Q: Which surface of the target does the binder cover? The target is a stretch of the hybrid sensory histidine kinase BarA from Bythopirellula, possibly one domain of it, and the starting binder is a 71-residue minibinder built around two helices.
Target sequence: MQVSQTLQPIYSVFGDNPNLAELVEIFVSELPQRVETLQSHAEVEDWESLSRVAHQLNGNASSYGFPQLSTLAARIEYACRGENSSDEILRSLDNFVEQCELVRAGAAA
Starting binder sequence: MTELEEERRKLRSFLAGMREDNKEYEELQKKKKGGLTAEEERRYLILEDALDGAPSEAIEMVFEIEALERQ

In silico complex, binder last:
């Protein structure tokens, strides 16, 4: 029983910059839709589109101060380009989605 | 209205446009499964390019705001 294990929320490295707060909030608010887009491409095995959206998320996550997401998006991108099984691609996508669920606007208390 | 408030207004307007562009892009992304017209494909690529560049544009506006805050 692992009731005490809680994944930590992920905040932007820019979360305490008031001038960037709205940018971060927009990225975080749109992230669920971006995840749905990735999952839609994966569902129909459109690995080219999946890789392209993952590439954009790699850059955007980096720009808005989420290096953890950027790293995971890059892994999706590279999995799609390699000679990997769909199971390996889907595992990289699942890892990204799990981390997206931890993402919060604002800054750590 | 101060110069700082004007620059903040400009950033807010840019972000509102970015939200609208995001909305249209996602609608086209959903529609892509069933096929896009040539006009829709052109629009999709224009939005994709704009949204890819939007973070850098927004950050440059923030640098201008921060410069005004220092003065």
């Amino acid at each position: 029983m692992q009731v005490s294990q809680t994944l930590q929320p992920i905040y932007s490295v820019f979360g305490d910059n008031p001038n960037l707060a709205e940018l971060v909030e927009i990225f975080v608010s749109e992230l669920p839709q971006r995840v749905e887009t990735l999952q839609s491409h994966a569902e129909v095995e459109d690995w080219e589109s999946l890789s392209r959206v993952a590439h954009q998320l790699n850059g955007n996550a980096s720009s808005y101060g989420f290096p953890q997401l950027s790293t995971l998006a890059a892994r999706i991108e590279y999995a799609c380009r390699g000679e990997n099984s769909s199971d390996e691609i889907l595992r990289s996508l699942d890892n990204f989605v799990e981390q997206c669920e931890l993402v919060r606007a604002g800054a750590a208390a | 209205m101060t110069e700082l408030e004007e620059e903040r207004r400009k950033l807010r307007s840019f972000l509102a446009g970015m939200r609208e562009d995001n909305k249209e892009y996602e609608e086209l992304q959903k529609k892509k499964k069933g096929g896009l017209t040539a006009e829709e494909e052109r629009r999709y690529l224009i939005l994709e390019d704009a949204l890819d560049g939007a973070p850098s544009e927004a950050i440059e506006m923030v640098f201008e705001i921060e410069a005004l805050e220092r003065q």

A: It covers a mostly helical face of the target. Target residues L20, L23, I26 and Y64 offer greasy or aromatic surface. Around them lie acidic E22, E25 and E30, basic R34 and R52, and polar residues such as N17, N19, Q33, T37, S40 and Q56. The binder's helix 1 runs along target residues E22 to S40 and also reaches R52 and Q56. Its helix 2 faces R52 to Y64, along with N17 to L23. The structures and the binding outcomes here are all computed estimates, not measurements.

Q: The first step is A to L at position 58, in helix 2 of the binder. What happens?

A: The modelled interaction gets much weaker, so A58 stays. That small alanine sits against the target's L23. Leucine is greasy too, but bulkier, and the extra size may not fit there. The variant has no dependable modelled pose, so its new contacts are unknown.

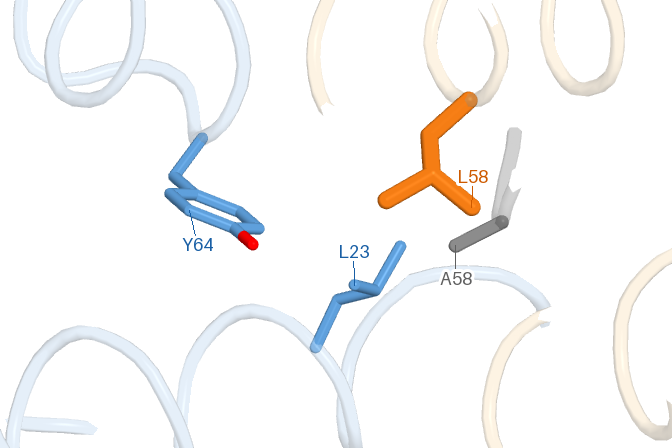
A to L at position 58, with the old side chain in gray, the new one in orange and target residues L23 and Y64 in blue. Throughout, dashed lines are the polar contacts of just the one model drawn; some don't hold up in repeat predictions, and the text doesn't count them.

Q: The next step is D to N at position 52, also in helix 2. How does it fare?

A: Predicted affinity stays about the same, and the replacement is not kept. D52 makes only slight contact with the target's Q56 and N60. N52 hydrogen-bonds to Q56 and rests against it, while the binder's P55 gains contact with N60. The contacts don't explain why these additions bring no predicted benefit.

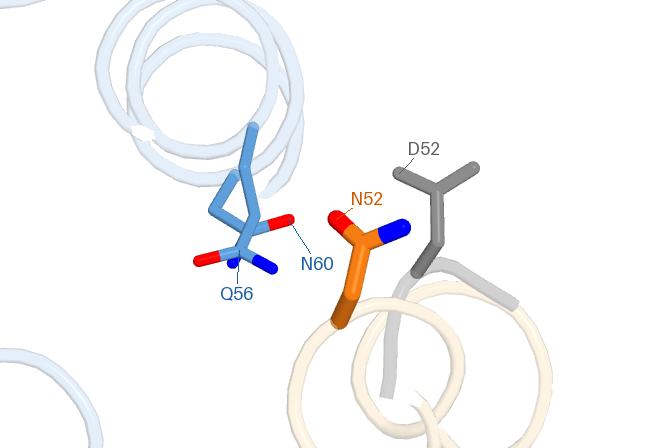
D to N at position 52, near target residues Q56 and N60.

Q: What does I to T at position 59 do, one residue along from A58?

A: It is expected to reduce affinity, and I59 is retained. The isoleucine only grazes L20, L23 and S63 of the target. Threonine is smaller and more polar, which probably suits the greasy part of that surface less well. Its own contacts can't be read, because the model gives no reliable pose.

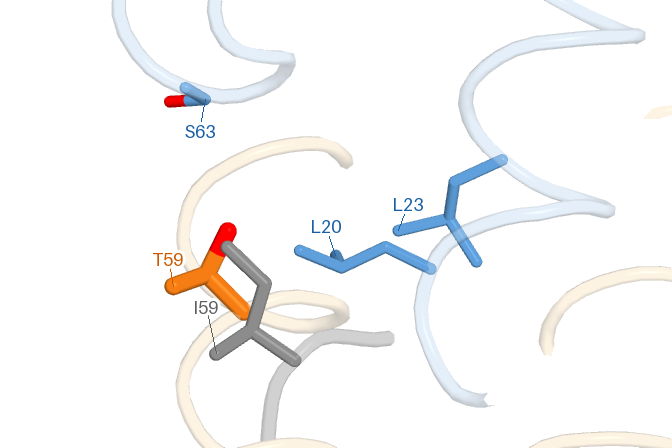
I to T at position 59, near target residues L20, L23 and S63.

Q: Now two replacements come together in helix 2: D to E at position 52 and E to L at position 66. What is the result?

A: The pair is computed to be strongly unfavorable and is dropped. Before the change, E66 hydrogen-bonds to the target's N17, while D52 has only marginal contact with Q56 and N60. Leucine can't make a side-chain hydrogen bond, so losing the one to N17 may contribute. With no trustworthy pose and two changes at once, this step alone can't divide the blame.

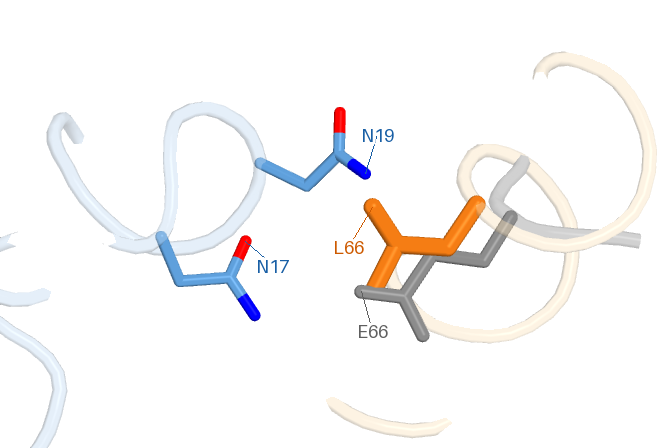
E to L at position 66, laid onto the earlier design's pose, near target residues N17 and N19.

Q: Turning to helix 1, what follows from R to Q at position 19?

A: The modelled interaction weakens, and R19 stays in the best design so far. In that design the arginine lies against the target's I26, with acidic E22 one helical turn away. Glutamine is shorter and carries no positive charge, either of which could hurt here. The variant's pose is too uncertain to show which contacts change.

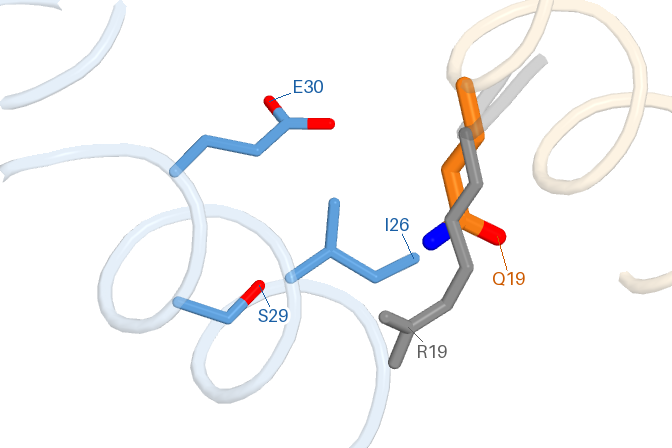
R to Q at position 19, near target residues I26, S29 and E30.

Q: The next step joins A to L at position 58 with V to F at position 62. How does the pair do?

A: Affinity is expected to fall sharply, so neither replacement is carried forward. A58 touches the target's L23, and V62 packs against N19 and L20. A to L at position 58 is already strongly unfavorable alone, so this pair says little about phenylalanine at position 62. Added bulk at both positions may be the problem, but the model offers no reliable pose to check.

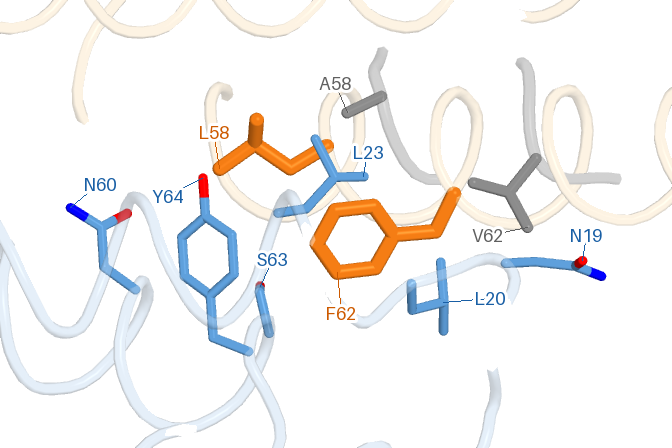
V to F at position 62 and A to L at position 58, near target residues N19, L20, L23, N60, S63 and Y64.

Q: What if D to E at position 52 is made by itself?

A: The modelled strength hardly moves, and D52 remains. Glutamate keeps the negative charge on a longer side chain, and it hydrogen-bonds to the target's H55, where D52 only grazed Q56 and N60. The new bond brings no clear predicted gain. This also sheds light on the earlier pair with L66: the large loss there points to E to L at position 66, or to the two changes acting together.

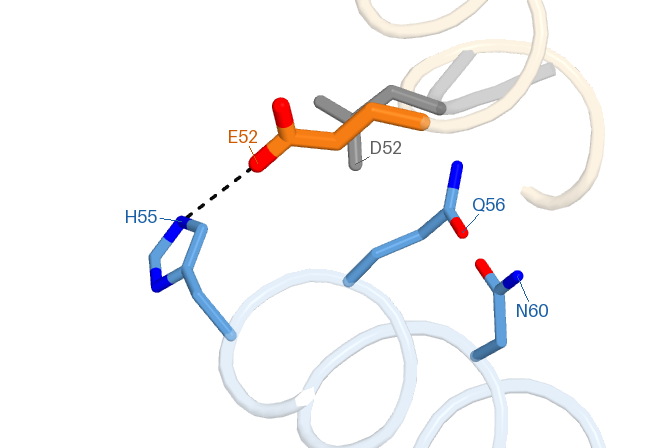
D to E at position 52, near target residues H55, Q56 and N60.

Q: Another pair spans both helices: Q to V at position 29 and V to L at position 62. What becomes of it?

A: It is computed to be highly unfavorable, and both original residues stay. Q29 rests on the target's T37, and V62 on N19 and L20. Valine gives up glutamine's polar group, while leucine adds size at position 62, and either could contribute. No confident model exists for the pair, so the loss can't be assigned to one of them.

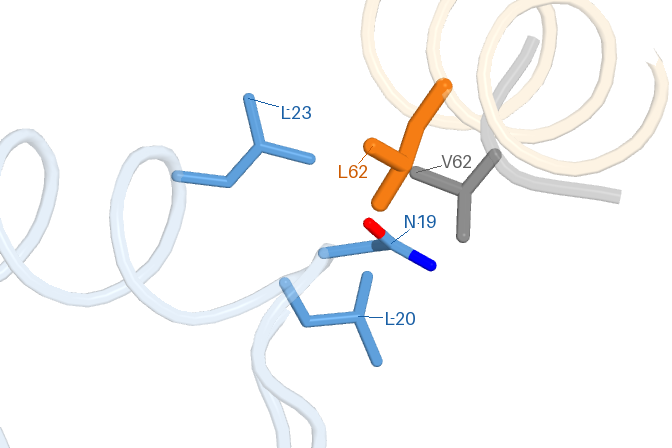
V to L at position 62, near target residues N19, L20 and L23.

Q: Position 29 is also tried alone, as Q to E. What does glutamate do there?

A: The modelled interaction becomes much stronger, and E29 enters the best design so far. The side chain still packs on the target's T37, but now also hydrogen-bonds to H41 and forms a salt bridge with R52. A negative charge beside the basic R52 is a likely reason for the gain. Elsewhere, M18 now touches L23, K32 packs on R52 and I59 reaches F14, while the salt bridge from the binder's E48 to R52 disappears.

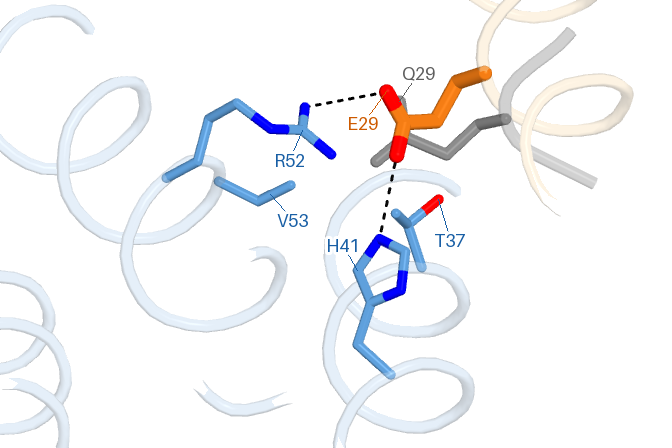
Q to E at position 29, near target residues T37, H41, R52 and V53.

Q: With E29 in place, R to V at position 19 is combined with Y to H at position 25. What is the outcome?

A: A large drop in affinity is expected, and the pair is rejected. R19 now packs on E22 and I26 and forms a salt bridge with E22, whereas V19 keeps only the packing on I26. Y25 had a hydrogen bond to Q56, which H25 merely brushes. Losing both polar links fits the decline, but the two effects aren't separated.

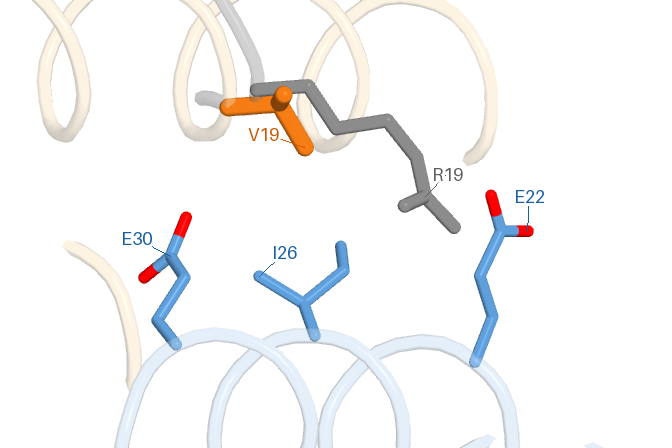
R to V at position 19, near target residues E22, I26 and E30.

Q: What about N to K at position 22 together with V to I at position 62?

A: The modelled interaction is much weaker, so N22 and V62 stay. N22 packs on the target's E30, and V62 on N19 and L20. A lysine near an acidic residue might look attractive, and isoleucine is only slightly larger than valine, so simple chemistry doesn't explain such a large loss. There is no reliable pose to help, and neither replacement can be singled out.

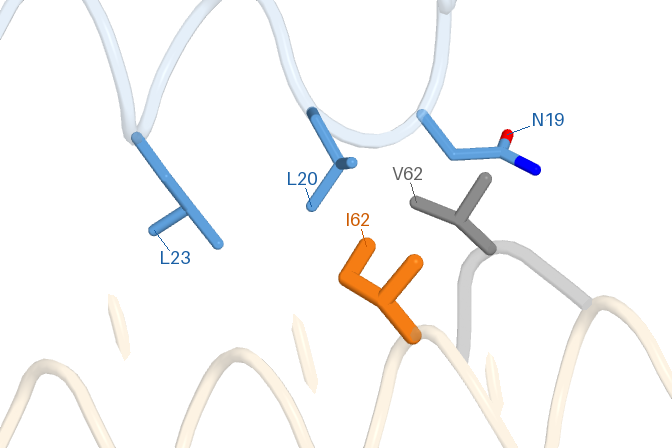
V to I at position 62, near target residues N19, L20 and L23.

Q: Two helix 1 positions change next: M to L at position 18 and E to F at position 26. How do they fare?

A: Together they are computed to be favorable, and both join E29 in the best design so far. M18 touched L23 and Y64, while L18 packs on I26. E26 lay near the target's E30, a like charge, and packed on Q33. F26 instead covers E30, Q33 and R34. Removing that repulsion while adding a broad aromatic surface may help, though the share owed to L18 is unknown. E48 regains its salt bridge with R52, while K32 loses its packing on R52 and I59 its contact with L23.

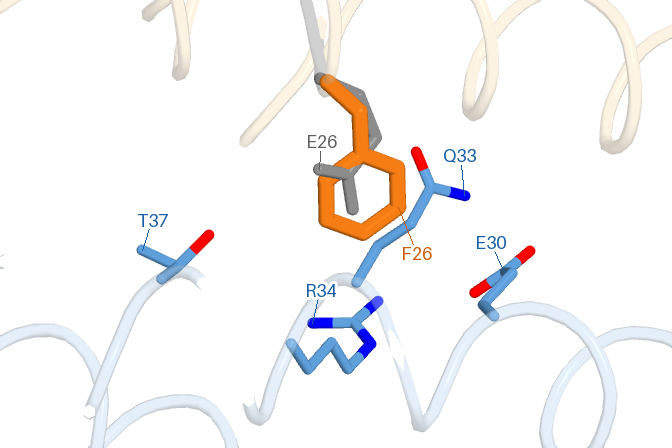
E to F at position 26, near target residues E30, Q33, R34 and T37.

Q: What does R to K at position 12 change, near the start of helix 1?

A: Predicted affinity is essentially unchanged, and R12 is kept. Neither arginine nor lysine makes a lasting contact with the target, and both are positively charged, so a neutral result is unsurprising. The hydrogen bond from the binder's Y44 to R52 is absent from this model, apparently without much cost.

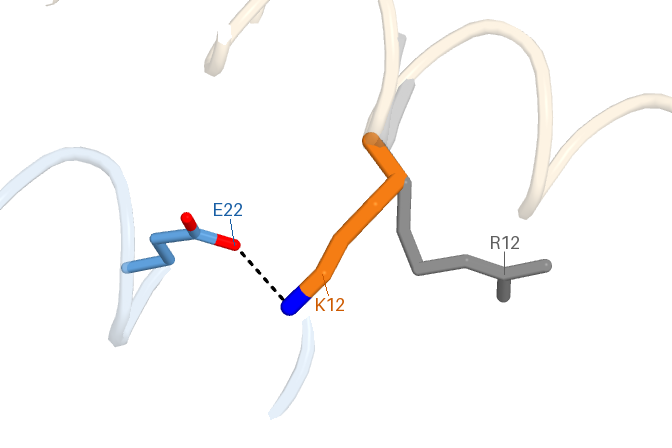
R to K at position 12, near target residue E22.

Q: And if R to K at position 12 is paired with E to D at position 66?

A: The modelled strength again stays about level, and the pair is left out. K12 still has no steady contact. E66 hydrogen-bonds to N17, and D66 does so to both N17 and N19. Aspartate keeps the acidic group, which may be why the shorter side chain is tolerated.

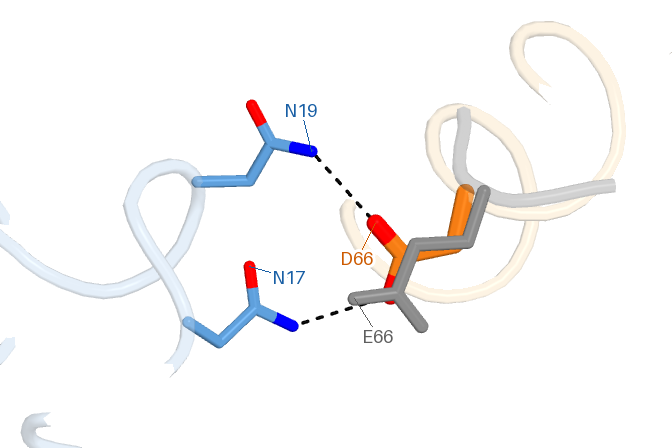
E to D at position 66, near target residues N17 and N19.

Q: Next, K to Q at position 33 is joined with A to G at position 58. What happens?

A: Affinity is predicted to drop heavily, and both replacements are discarded. K33 hydrogen-bonds to the target's S40, while Q33 scarcely meets it. Glycine has no side chain beyond hydrogen, so A58's packing on L23 shrinks to a graze. I59 also loses its contact with F14. These losses agree with the result, but can't be weighed separately.

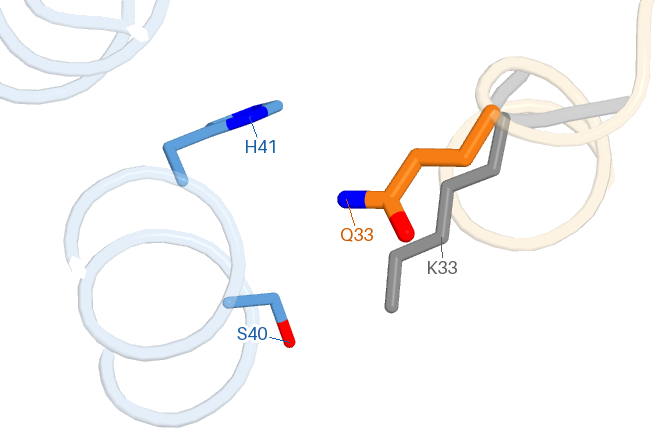
K to Q at position 33, near target residues S40 and H41.

Q: What comes of L to K at position 15 with E to L at position 29?

A: This pair is computed to be very unfavorable, so L15 and E29 remain. K15 still packs on E22, L23 and I26, and even gains a salt bridge with E22. L29 keeps its packing on T37 but loses the hydrogen bond to H41, and I59 comes away from F14. Placing a charge on greasy L23 and I26 and removing one near H41 could both hurt, but the pair doesn't show which matters more.

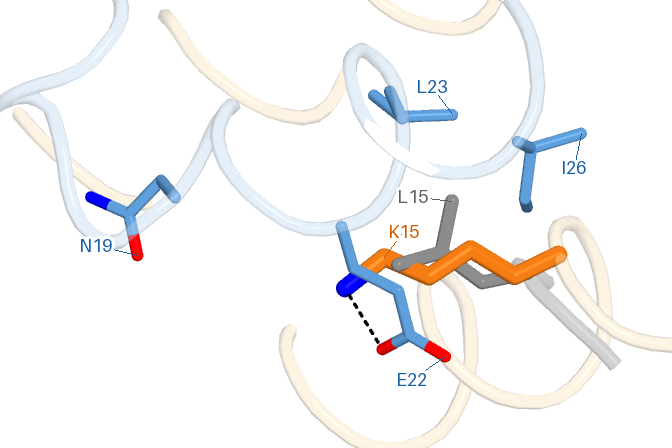
L to K at position 15, near target residues N19, E22, L23 and I26.

Q: Which design is the overall best, and how does it compare with the start?

A: It is the one carrying M to L at position 18, E to F at position 26 and Q to E at position 29. Its modelled interaction is much stronger than that of the starting design.
Final binder sequence: MTELEEERRKLRSFLAGLREDNKEYFELEKKKKGGLTAEEERRYLILEDALDGAPSEAIEMVFEIEALERQ

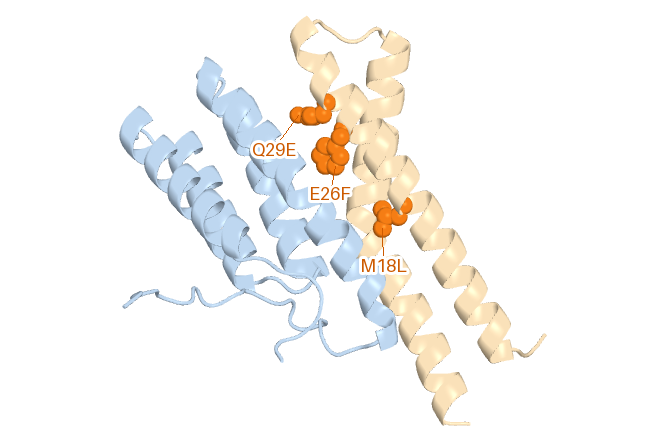
The whole final complex, with the target in pale blue, the binder in pale orange and the side chains that differ from the start as orange spheres.

Q: So what does this target want from a binder?

A: The predictions favor a greasy core with well-placed charged and polar groups around it. In helix 1, L15 and L18 cover the I26 region, and F26 spreads over E30, Q33 and R34. The support for L18 and F26 comes from a joint change. At position 29, glutamate suits T37, H41 and the nearby R52. It is the clearest single gain, while valine and leucine appear only in losing pairs.

R19 fits beside acidic E22 and E25: glutamine alone is predicted to weaken binding, and valine belongs to a losing pair. Y25 and K33 supply polar links to Q56 and S40, though their replacements were never tested alone.

In helix 2, position 58 favors a small alanine against L23. Leucine is clearly disfavored, and glycine is doubtful because it came with another change. I59 should stay greasy, since threonine is predicted to be worse. V62 is best left alone, although every replacement there had a partner. An acidic residue at position 66 suits N17, and aspartate does about as well as glutamate.

Positions 12 and 52 tolerate the similar residues tried. The main things to avoid are extra bulk at position 58, lost charge at position 19 and lost acidity at position 66. An added hydrogen bond is no guarantee either: both replacements at position 52 gain one without a clear predicted benefit.